# A helical minibinder against a ubiquitin-like domain-containing protein

The target is a ubiquitin-like domain-containing protein from lamiids, and the sequence may cover only one domain of it.

Target sequence: MMRMKTQTNGVPRMNGGSAATASNPNEWELRPGGMLVQKRTDEDQIHAPPPTIRVRVKYGSNYHDIYISSQATFGELKKMLTGPTGLHHQDQKLFYKDKERDSKVFLDTVGVKDKSKIVLVEDPISQEKRYIEMKKNAKMERAAKSISEIGLEVDKLAAQVSELESIISKGRKVAEKDVLNLIELLMNQLLKLDGRMY

Starting binder, 84 residues: MSRFDRLRRARRRARRLFRALVARLRRLARSGEGGGAEIVKAIADLIPELARLIRLLAEIVQEQFPDDPDDPDDPDDDRRRRRR

Predicted starting complex, target first:
């Protein structure tokens, strides 16, 4: 029993493509563009991914093998070193061929290849500077939030005052409760200004 | 003058303004004379100055973050607050 059985089987209603046999009739094979399709090599070769290389990084007495794209930057290498070394990437200095390489430099432009050796040195000045800047930023973030909250409350106060001014302009009397509420809102803003603004 | 010093001075000025207004409003409320309308008017007259001071505070804080976070010579304000 052969598959000729289902030779007429080729009802493609089904198969994801006439992967079936090559075109048998000459007219089909003579259709121009069809035959050349498999030769789109330029697209495949152009899109080939860059090779991954192994870079050996010395940090103190330890060595770390890092697998990274040959087209990566030293900045990307620093970020991959954060886990193994515990150093924030901004606290790292990388030396290749006895020259410090900037984070923006590509590995391949300075000749880093598979099994290249790189030296990592900790930058204690950058680490301390980043810590001090982080603390200053956190303090300013708290101040900005407090100022924004006070600004929103002043806007609400302005709206309430406008309502009461409208009542007064119509010759109506303002309720004592509403006046006391305005005073309380003002007191609350004073207390917020006395708090942690800076 | 440092940014911290400018911020502290602006906050102190705003606080003094608030205190003076609250004290005035409490006197008006106790007197009972036309009090509600007078109090509303006093608050309405203050609101533009409050808004101006709040904007000044926001501007002082924003000076660090227009895109230059590495130009602060701010002292630690906690240390300054403890020196009396």
């Amino acid at each position: 029993m052969m598959r000729m059985k289902t030779q007429t089987n080729g009802v493609p209603r089904m198969n994801g493509g006439s992967a079936a046999t090559a075109s048998n009739p000459n007219e089909w094979e003579l259709r121009p563009g069809g035959m050349l399709v498999q030769k789109r090599t330029d697209e495949d070769q152009i899109h080939a991914p860059p090779p991954t290389i192994r870079v050996r990084v010395k940090y103190g007495s330890n060595y770390h093998d890092i697998y990274i794209s040959s087209q990566a930057t030293f900045g990307e290498l620093k970020k991959m070193l954060t886990g193994p070394t515990g150093l924030h990437h901004q606290d790292q200095k990388l030396f290749y061929k006895d020259k410090e390489r900037d984070s923006k430099v590509f590995l391949d432009t300075v000749g880093v290849k598979d099994k290249s050796k790189i030296v990592l040195v900790e930058d204690p000045i950058s680490q301390e500077k980043r810590y001090i800047e982080m603390k200053k930023n956190a303090k300013m973030e708290r101040a900005a939030k407090s100022i924004s909250e006070i600004g929103l409350e002043v806007d609400k106060l302005a709206a309430q005052v406008s309502e009461l001014e409208s009542i007064i302009s119509k010759g109506r009397k303002v309720a004592e409760k509403d006046v006391l509420n305005l005073i309380e809102l003002l007191m609350n803003q004073l207390l917020k200004l006395d708090g942690r603004m800076y | 003058m440092s940014r911290f010093d400018r911020l502290r001075r602006a906050r102190r000025r705003a606080r003094r303004l608030f205190r003076a207004l609250v004290a005035r409003l409490r006197r008006l409320a106790r007197s009972g004379e036309g009090g509600g309308a007078e109090i509303v008017k006093a608050i309405a007259d203050l609101i533009p100055e409050l808004a101006r001071l709040i904007r000044l505070l926001a501007e002082i804080v924003q000076e660090q973050f227009p895109d230059d976070p590495d130009d602060p010579d701010d002292p630690d304000d906690d240390r300054r607050r403890r020196r009396r």

The site lies on the target's helices. In the starting model, binder helix 1 runs along target residues from Ile183 to Met197, with salt bridges from its Arg15 and Arg19 to target Asp194. Binder helix 2 follows a mostly nonpolar strip from target Asn137 to Ile168 and also reaches Val179, Leu182 and Leu186.

All structures are predicted, and binding changes come from a computed score of the interface, with nothing measured experimentally. Each variant is made from the best design so far, called the template.

## The start of helix 2 and the adjoining helix 1

Variant 1 combines V40P and D76E. Binder Val40 rests against target Leu164 and Ile168, while Asp76 lies in a loop without lasting target contact. The pair is predicted to impair binding, and the binder cannot be placed reliably. Proline lacks a backbone amide hydrogen and may distort helix 2, although its effect is not separated from that of D76E.

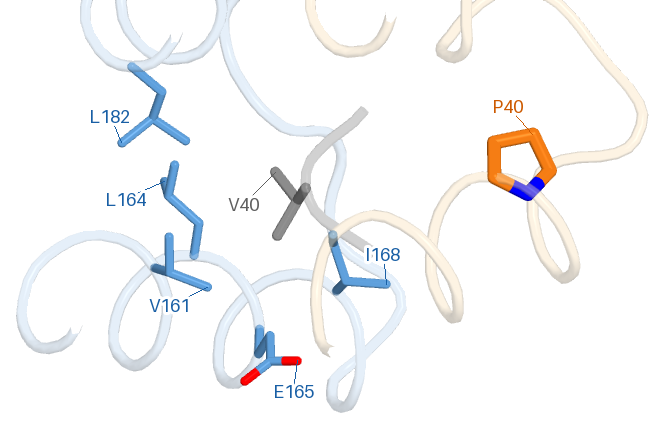
V40P overlaid on the template's pose near target Val161, Leu164, Glu165, Ile168 and Leu182, with the old side chain gray, the new one orange and target residues blue. The close-ups each come from a single predicted structure, whose polar contacts are dashed; some don't hold up in repeat predictions, and the text doesn't count them.

Variant 2 carries A44I, at a helix 2 alanine that touches target Glu165. It is inferior by the score and yields no dependable complex. A bulky, β-branched side chain may not fit where a methyl group sits.

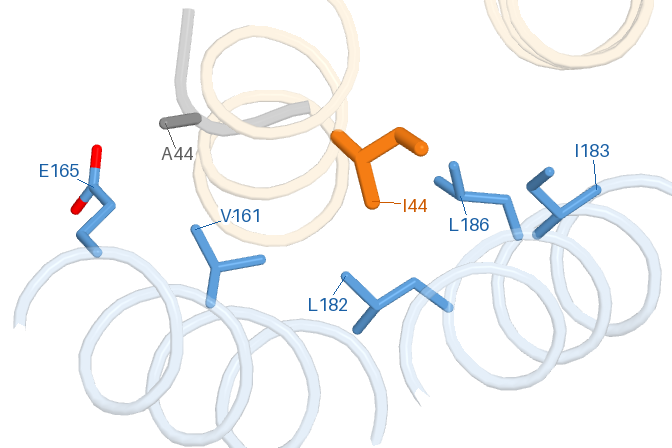
A44I laid onto the template's pose, with target Val161, Glu165, Leu182, Ile183 and Leu186.

Variant 3 pairs A37F with D70N. Binder Ala37, early in helix 2, meets target Ile168, and loop residue Asp70 has no regular partner. The variant is predicted to bind worse, with its placement uncertain. The ring may crowd Ile168, but the loop replacement could also contribute.

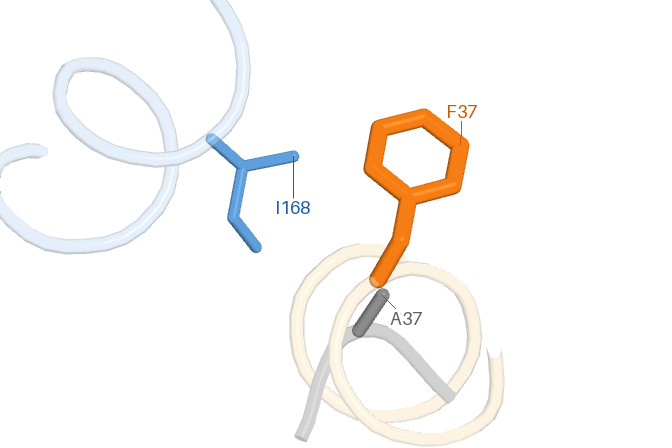
A37F beside target Ile168.

Variant 4 changes the same contact with target Ile168 through A37Y alone. Binding is predicted to be weaker, and no new contacts can be trusted. Here the loss belongs to position 37, which suggests too little room for an aromatic ring.

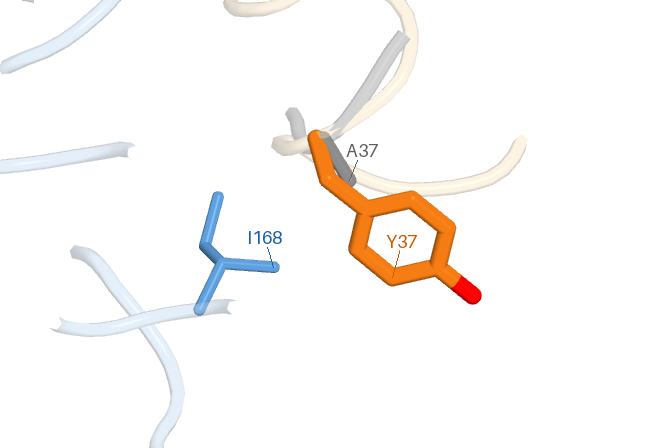
A37Y beside target Ile168.

Variant 5 introduces R19G and A37L. Binder Arg19, in helix 1, lies against target Leu190 and pairs with Asp194, while Ala37 touches target Ile168. The combination is predicted to impair binding and leaves the complex unresolved. Glycine cannot form the salt bridge and tends to loosen helices, and leucine may be too large at 37. Either could account for the result.

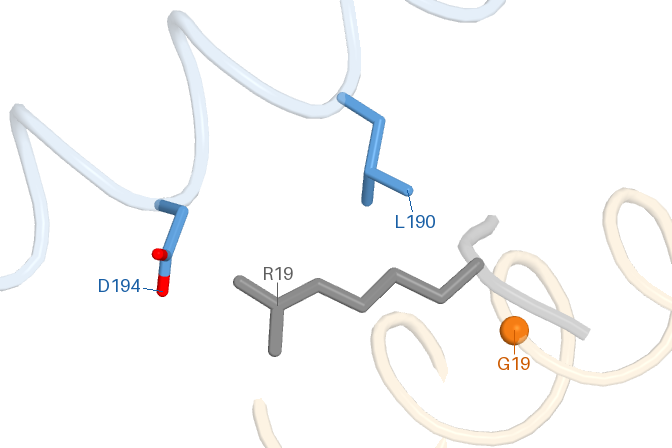
R19G with target Leu190 and Asp194.

Variant 6 makes A14V and I43N. Binder Ala14, in helix 1, only grazes target Leu193, whereas Ile43, in helix 2, sits among target Val161, Leu182 and Leu186. By the score the variant is inferior, and its docking is unreliable. Burying a polar amide in this nonpolar patch is a plausible cost, though A14V is not ruled out.

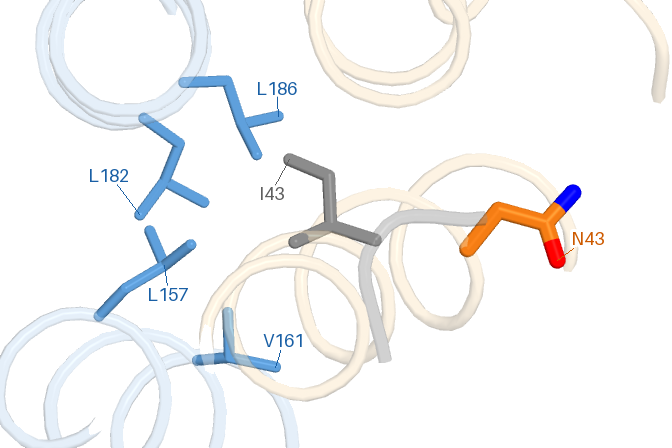
I43N overlaid on the template's pose among target Leu157, Val161, Leu182 and Leu186.

Variant 7 joins L7I to A44T. Binder Leu7, in helix 1, has no persistent target contact, and Ala44 adjoins target Glu165. The design is predicted to bind more weakly, without a well-defined pose. Threonine, like isoleucine, is larger than alanine, β-branched and less suited to a helix, so both results at 44 may share a cause.

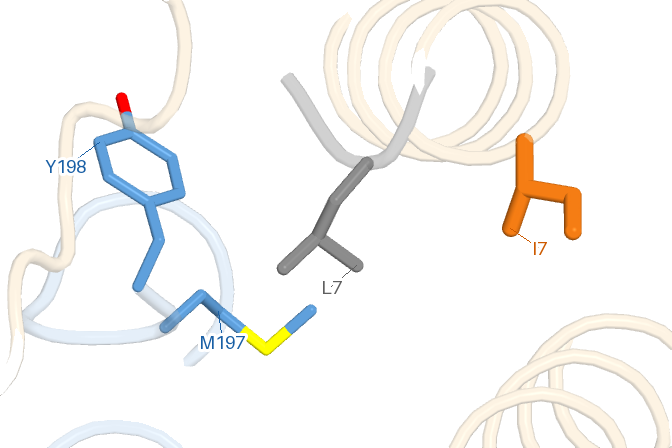
L7I laid onto the template's pose, with target Met197 and Tyr198.

Variant 8 contains I43L and D77A. Binder Ile43 contacts target Val161, Leu182 and Leu186, while loop residue Asp77 has no stable partner. Worse binding is predicted, and the interface is too uncertain to read. Leucine is similarly hydrophobic, so if position 43 is responsible, side-chain shape probably matters. The starting design remains the template.

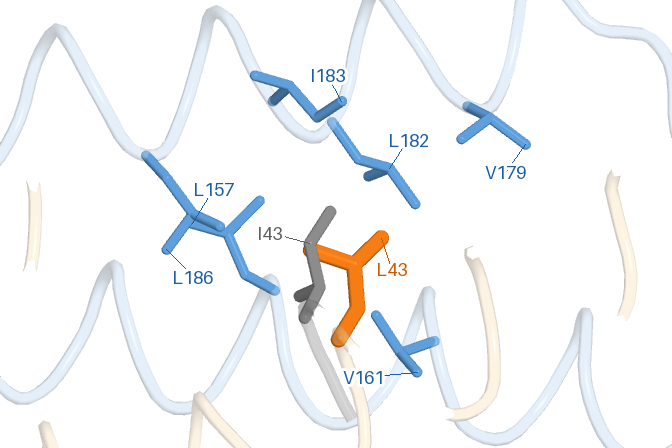
I43L with target Leu157, Val161, Val179, Leu182, Ile183 and Leu186.

## The periphery of the interface

Variant 9 makes F4S in binder helix 1 and R83A in helix 3. Neither original residue touches the target consistently. The variant is predicted to bind better and becomes the template. The new residues also lack steady contacts, but the pose shifts: binder Ile43 leaves target Val161, and binder Gln64 loses its hydrogen bond to target Asn137. These contacts do not explain the gain, and neither replacement can be credited alone.

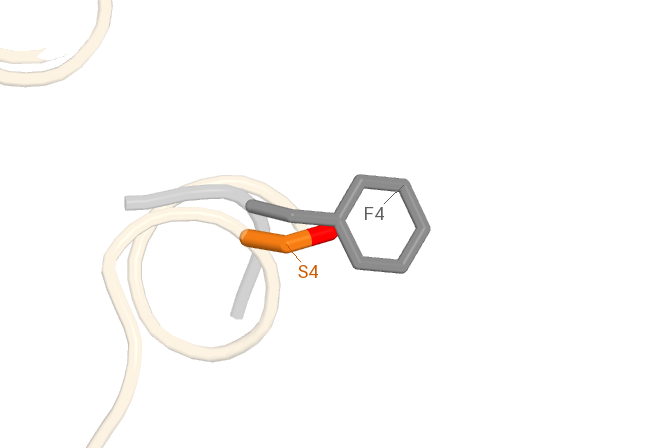
F4S with the previous binder laid onto the new pose and no target residue near enough to draw.

## Helix 2 along the nonpolar strip

Variant 10 combines V40S and I43G. In the new template, binder Val40 meets target Leu164 and Ile168, and Ile43 meets target Leu182. The result is inferior by the score, with no credible docked arrangement. Removing so much nonpolar surface from neighboring helical turns probably weakens the packing.

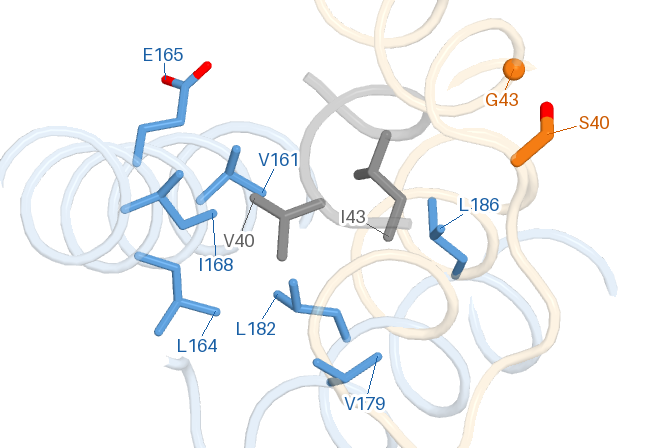
V40S and I43G overlaid on the template's pose, with target Val161, Leu164, Glu165, Ile168, Val179, Leu182 and Leu186.

Variant 11 has the single replacement I47T. Binder Ile47 nestles against target Leu157, Ala158 and Val161. This variant is predicted to bind far more weakly, and its position on the target is undetermined. Threonine keeps the branching but is smaller and polar, so the patch appears to need a full hydrophobic side chain.

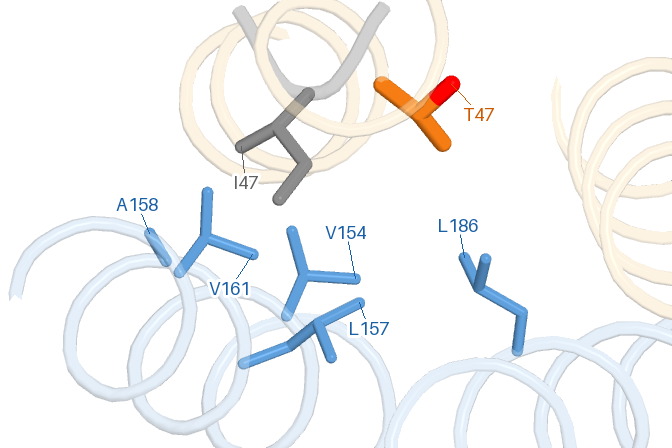
I47T laid onto the template's pose, with target Val154, Leu157, Ala158, Val161 and Leu186.

Variant 12 applies A37Q to the binder alanine facing target Ile168. The replacement is predicted to impair binding and gives no trustworthy pose. Aromatic, aliphatic and polar residues at 37 all appear in inferior variants, pointing to size as the likely common problem.

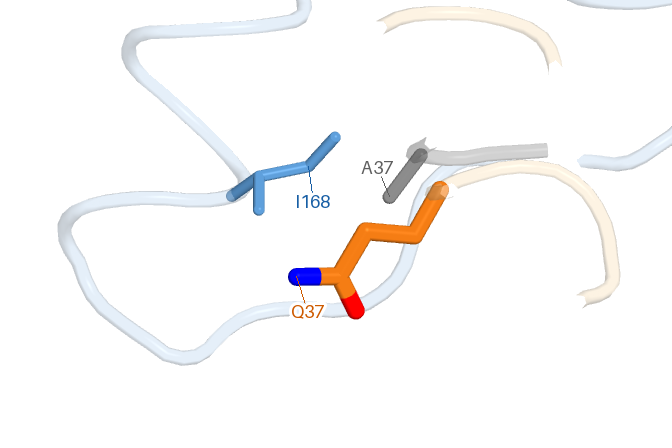
A37Q beside target Ile168.

Variant 13 brings together I43L and D70N. Binder Ile43 touches target Leu182, and Asp70 now brushes target His89 and Gln90. Predicted binding is far worse, and the model settles on no reliable complex. Each replacement also occurs in an earlier inferior variant, so altered packing at 43 cannot be distinguished from lost charge at 70.

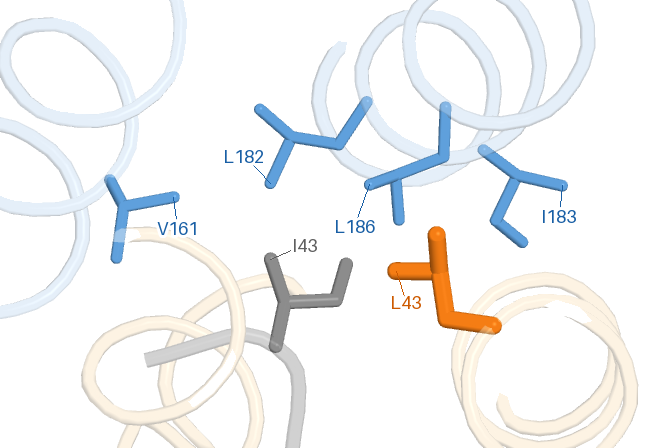
I43L overlaid on the template's pose, with target Val161, Leu182, Ile183 and Leu186.

Variant 14 carries G36I near the start of helix 2, where the glycine makes only glancing contact with target Val174 and Val179. It is predicted to bind more tightly and becomes the template. Ile36 lies against target Val174 and Glu176, probably covering surface that glycine cannot reach.

The pose also moves. Binder Phe18 gains target Met187 and binder Ile54 gains target Leu193, while binder Val22, Ile43 and Ile47 lose target Met187, Leu182 and Leu157, respectively. The benefit may therefore be partly nonlocal.

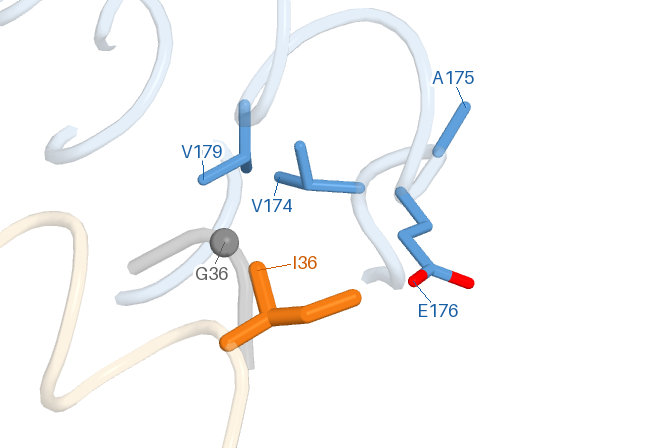
G36I with target Val174, Ala175, Glu176 and Val179.

## The middle and far end of helix 2

Variant 15 pairs I43L with I54V. Binder Ile43 now contacts target Leu186, and Ile54 fits against target Ile150, Gly151, Val154 and Leu193. The variant is inferior by the score and is not kept.

In a shifted pose, Leu43 reaches target Val161 and Ile183, while Val54 retains only Ile150 and Gly151. Binder Ile47 picks up target Leu186, but binder Ile39, Leu46 and Leu57 lose target Ile183, Leu186 and Ile147, respectively. The shorter valine may underfill its site, and leucine may disturb the alignment of the helix.

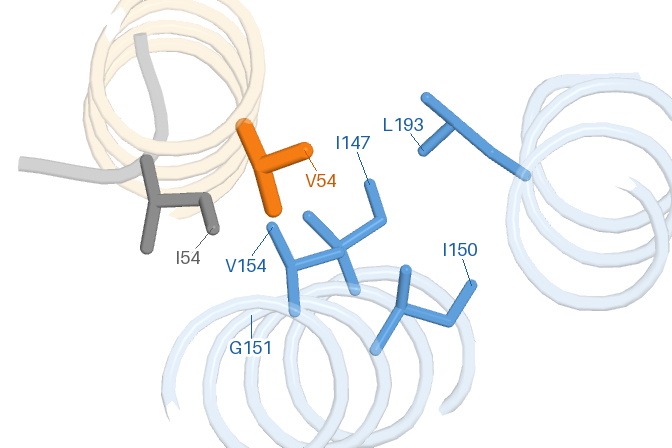
I54V with target Ile147, Ile150, Gly151, Val154 and Leu193.

Variant 16 makes A29V and V61I. Binder Ala29, in helix 1, has no sustained target contact, and Val61, late in helix 2, touches target Ala144 and Ile147. The pair is predicted to improve binding greatly, and both replacements are kept. Val29 just skims target Ile183, while Ile61 holds the old contacts and adds target Met140 and Ala143.

As the pose shifts, binder Phe18 trades target Met187 for Leu193, Asp194 and Met197, and binder Arg15 loses its packing and salt bridge with Asp194. The extra carbon at 61 plausibly fills space along the target helix, but a contribution from A29V cannot be excluded.

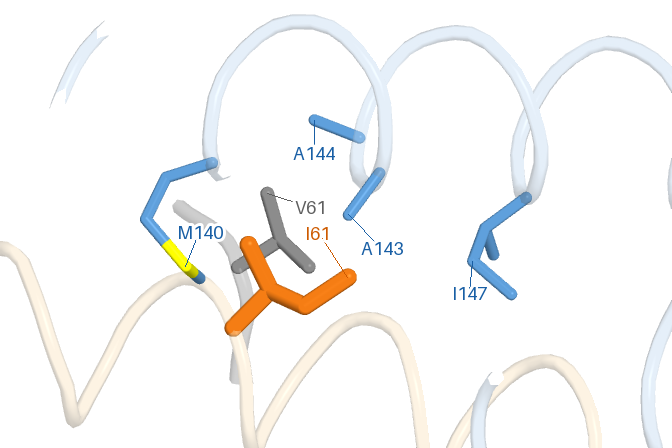
V61I with target Met140, Ala143, Ala144 and Ile147.

## The whole interface

Variant 16 is the best design overall, carrying F4S, A29V, G36I, V61I and R83A. It is predicted to bind far better than the starting binder, and its interface is modelled with confidence.

Final sequence: MSRSDRLRRARRRARRLFRALVARLRRLVRSGEGGIAEIVKAIADLIPELARLIRLLAEIIQEQFPDDPDDPDDPDDDRRRRAR

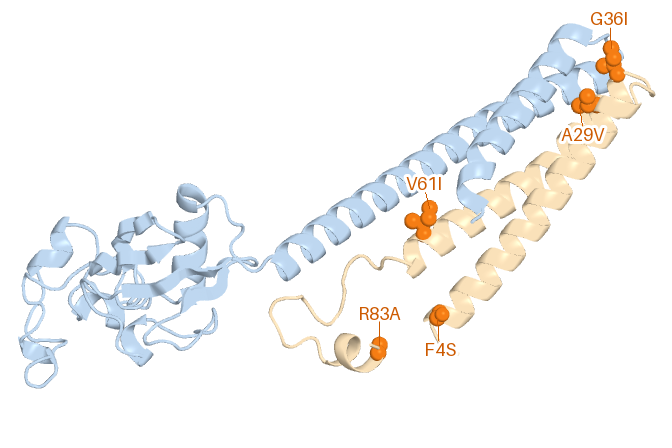
The final complex, with the target pale blue, the binder pale orange and side chains that differ from the start as orange spheres.

The predictions favor a long aliphatic face on binder helix 2. At one end, Ile36 meets target Val174 and Glu176, Ile39 meets Val179, and Val40 meets Leu164 and Ile168. In the middle, binder Ile47 covers target Leu157, Ala158 and Val161, while binder Leu50 and Ile54 share target Val154. At the far end, binder Leu57, Ile61 and the loop residue Phe65 follow the target from Lys136 to Ile147. Isoleucine at 36 and 47 has support from single replacements, whereas the evidence at 40, 54 and 61 comes from pairs.

On helix 1, the final model places nonpolar Phe18, Leu21 and Leu25 around target Leu190, and binder Arg15 hydrogen-bonds to the backbone of target Met197. None of these positions is varied. The starting salt bridges to target Asp194 are absent from this model and appear dispensable in its pose.

The predictions also favor keeping small alanines at binder positions 37 and 44 and, less certainly, isoleucine at 43, which is never changed alone. They argue against bulk at 37, β-branching at 44, proline at 40, and smaller or polar residues at 40, 43 and 47.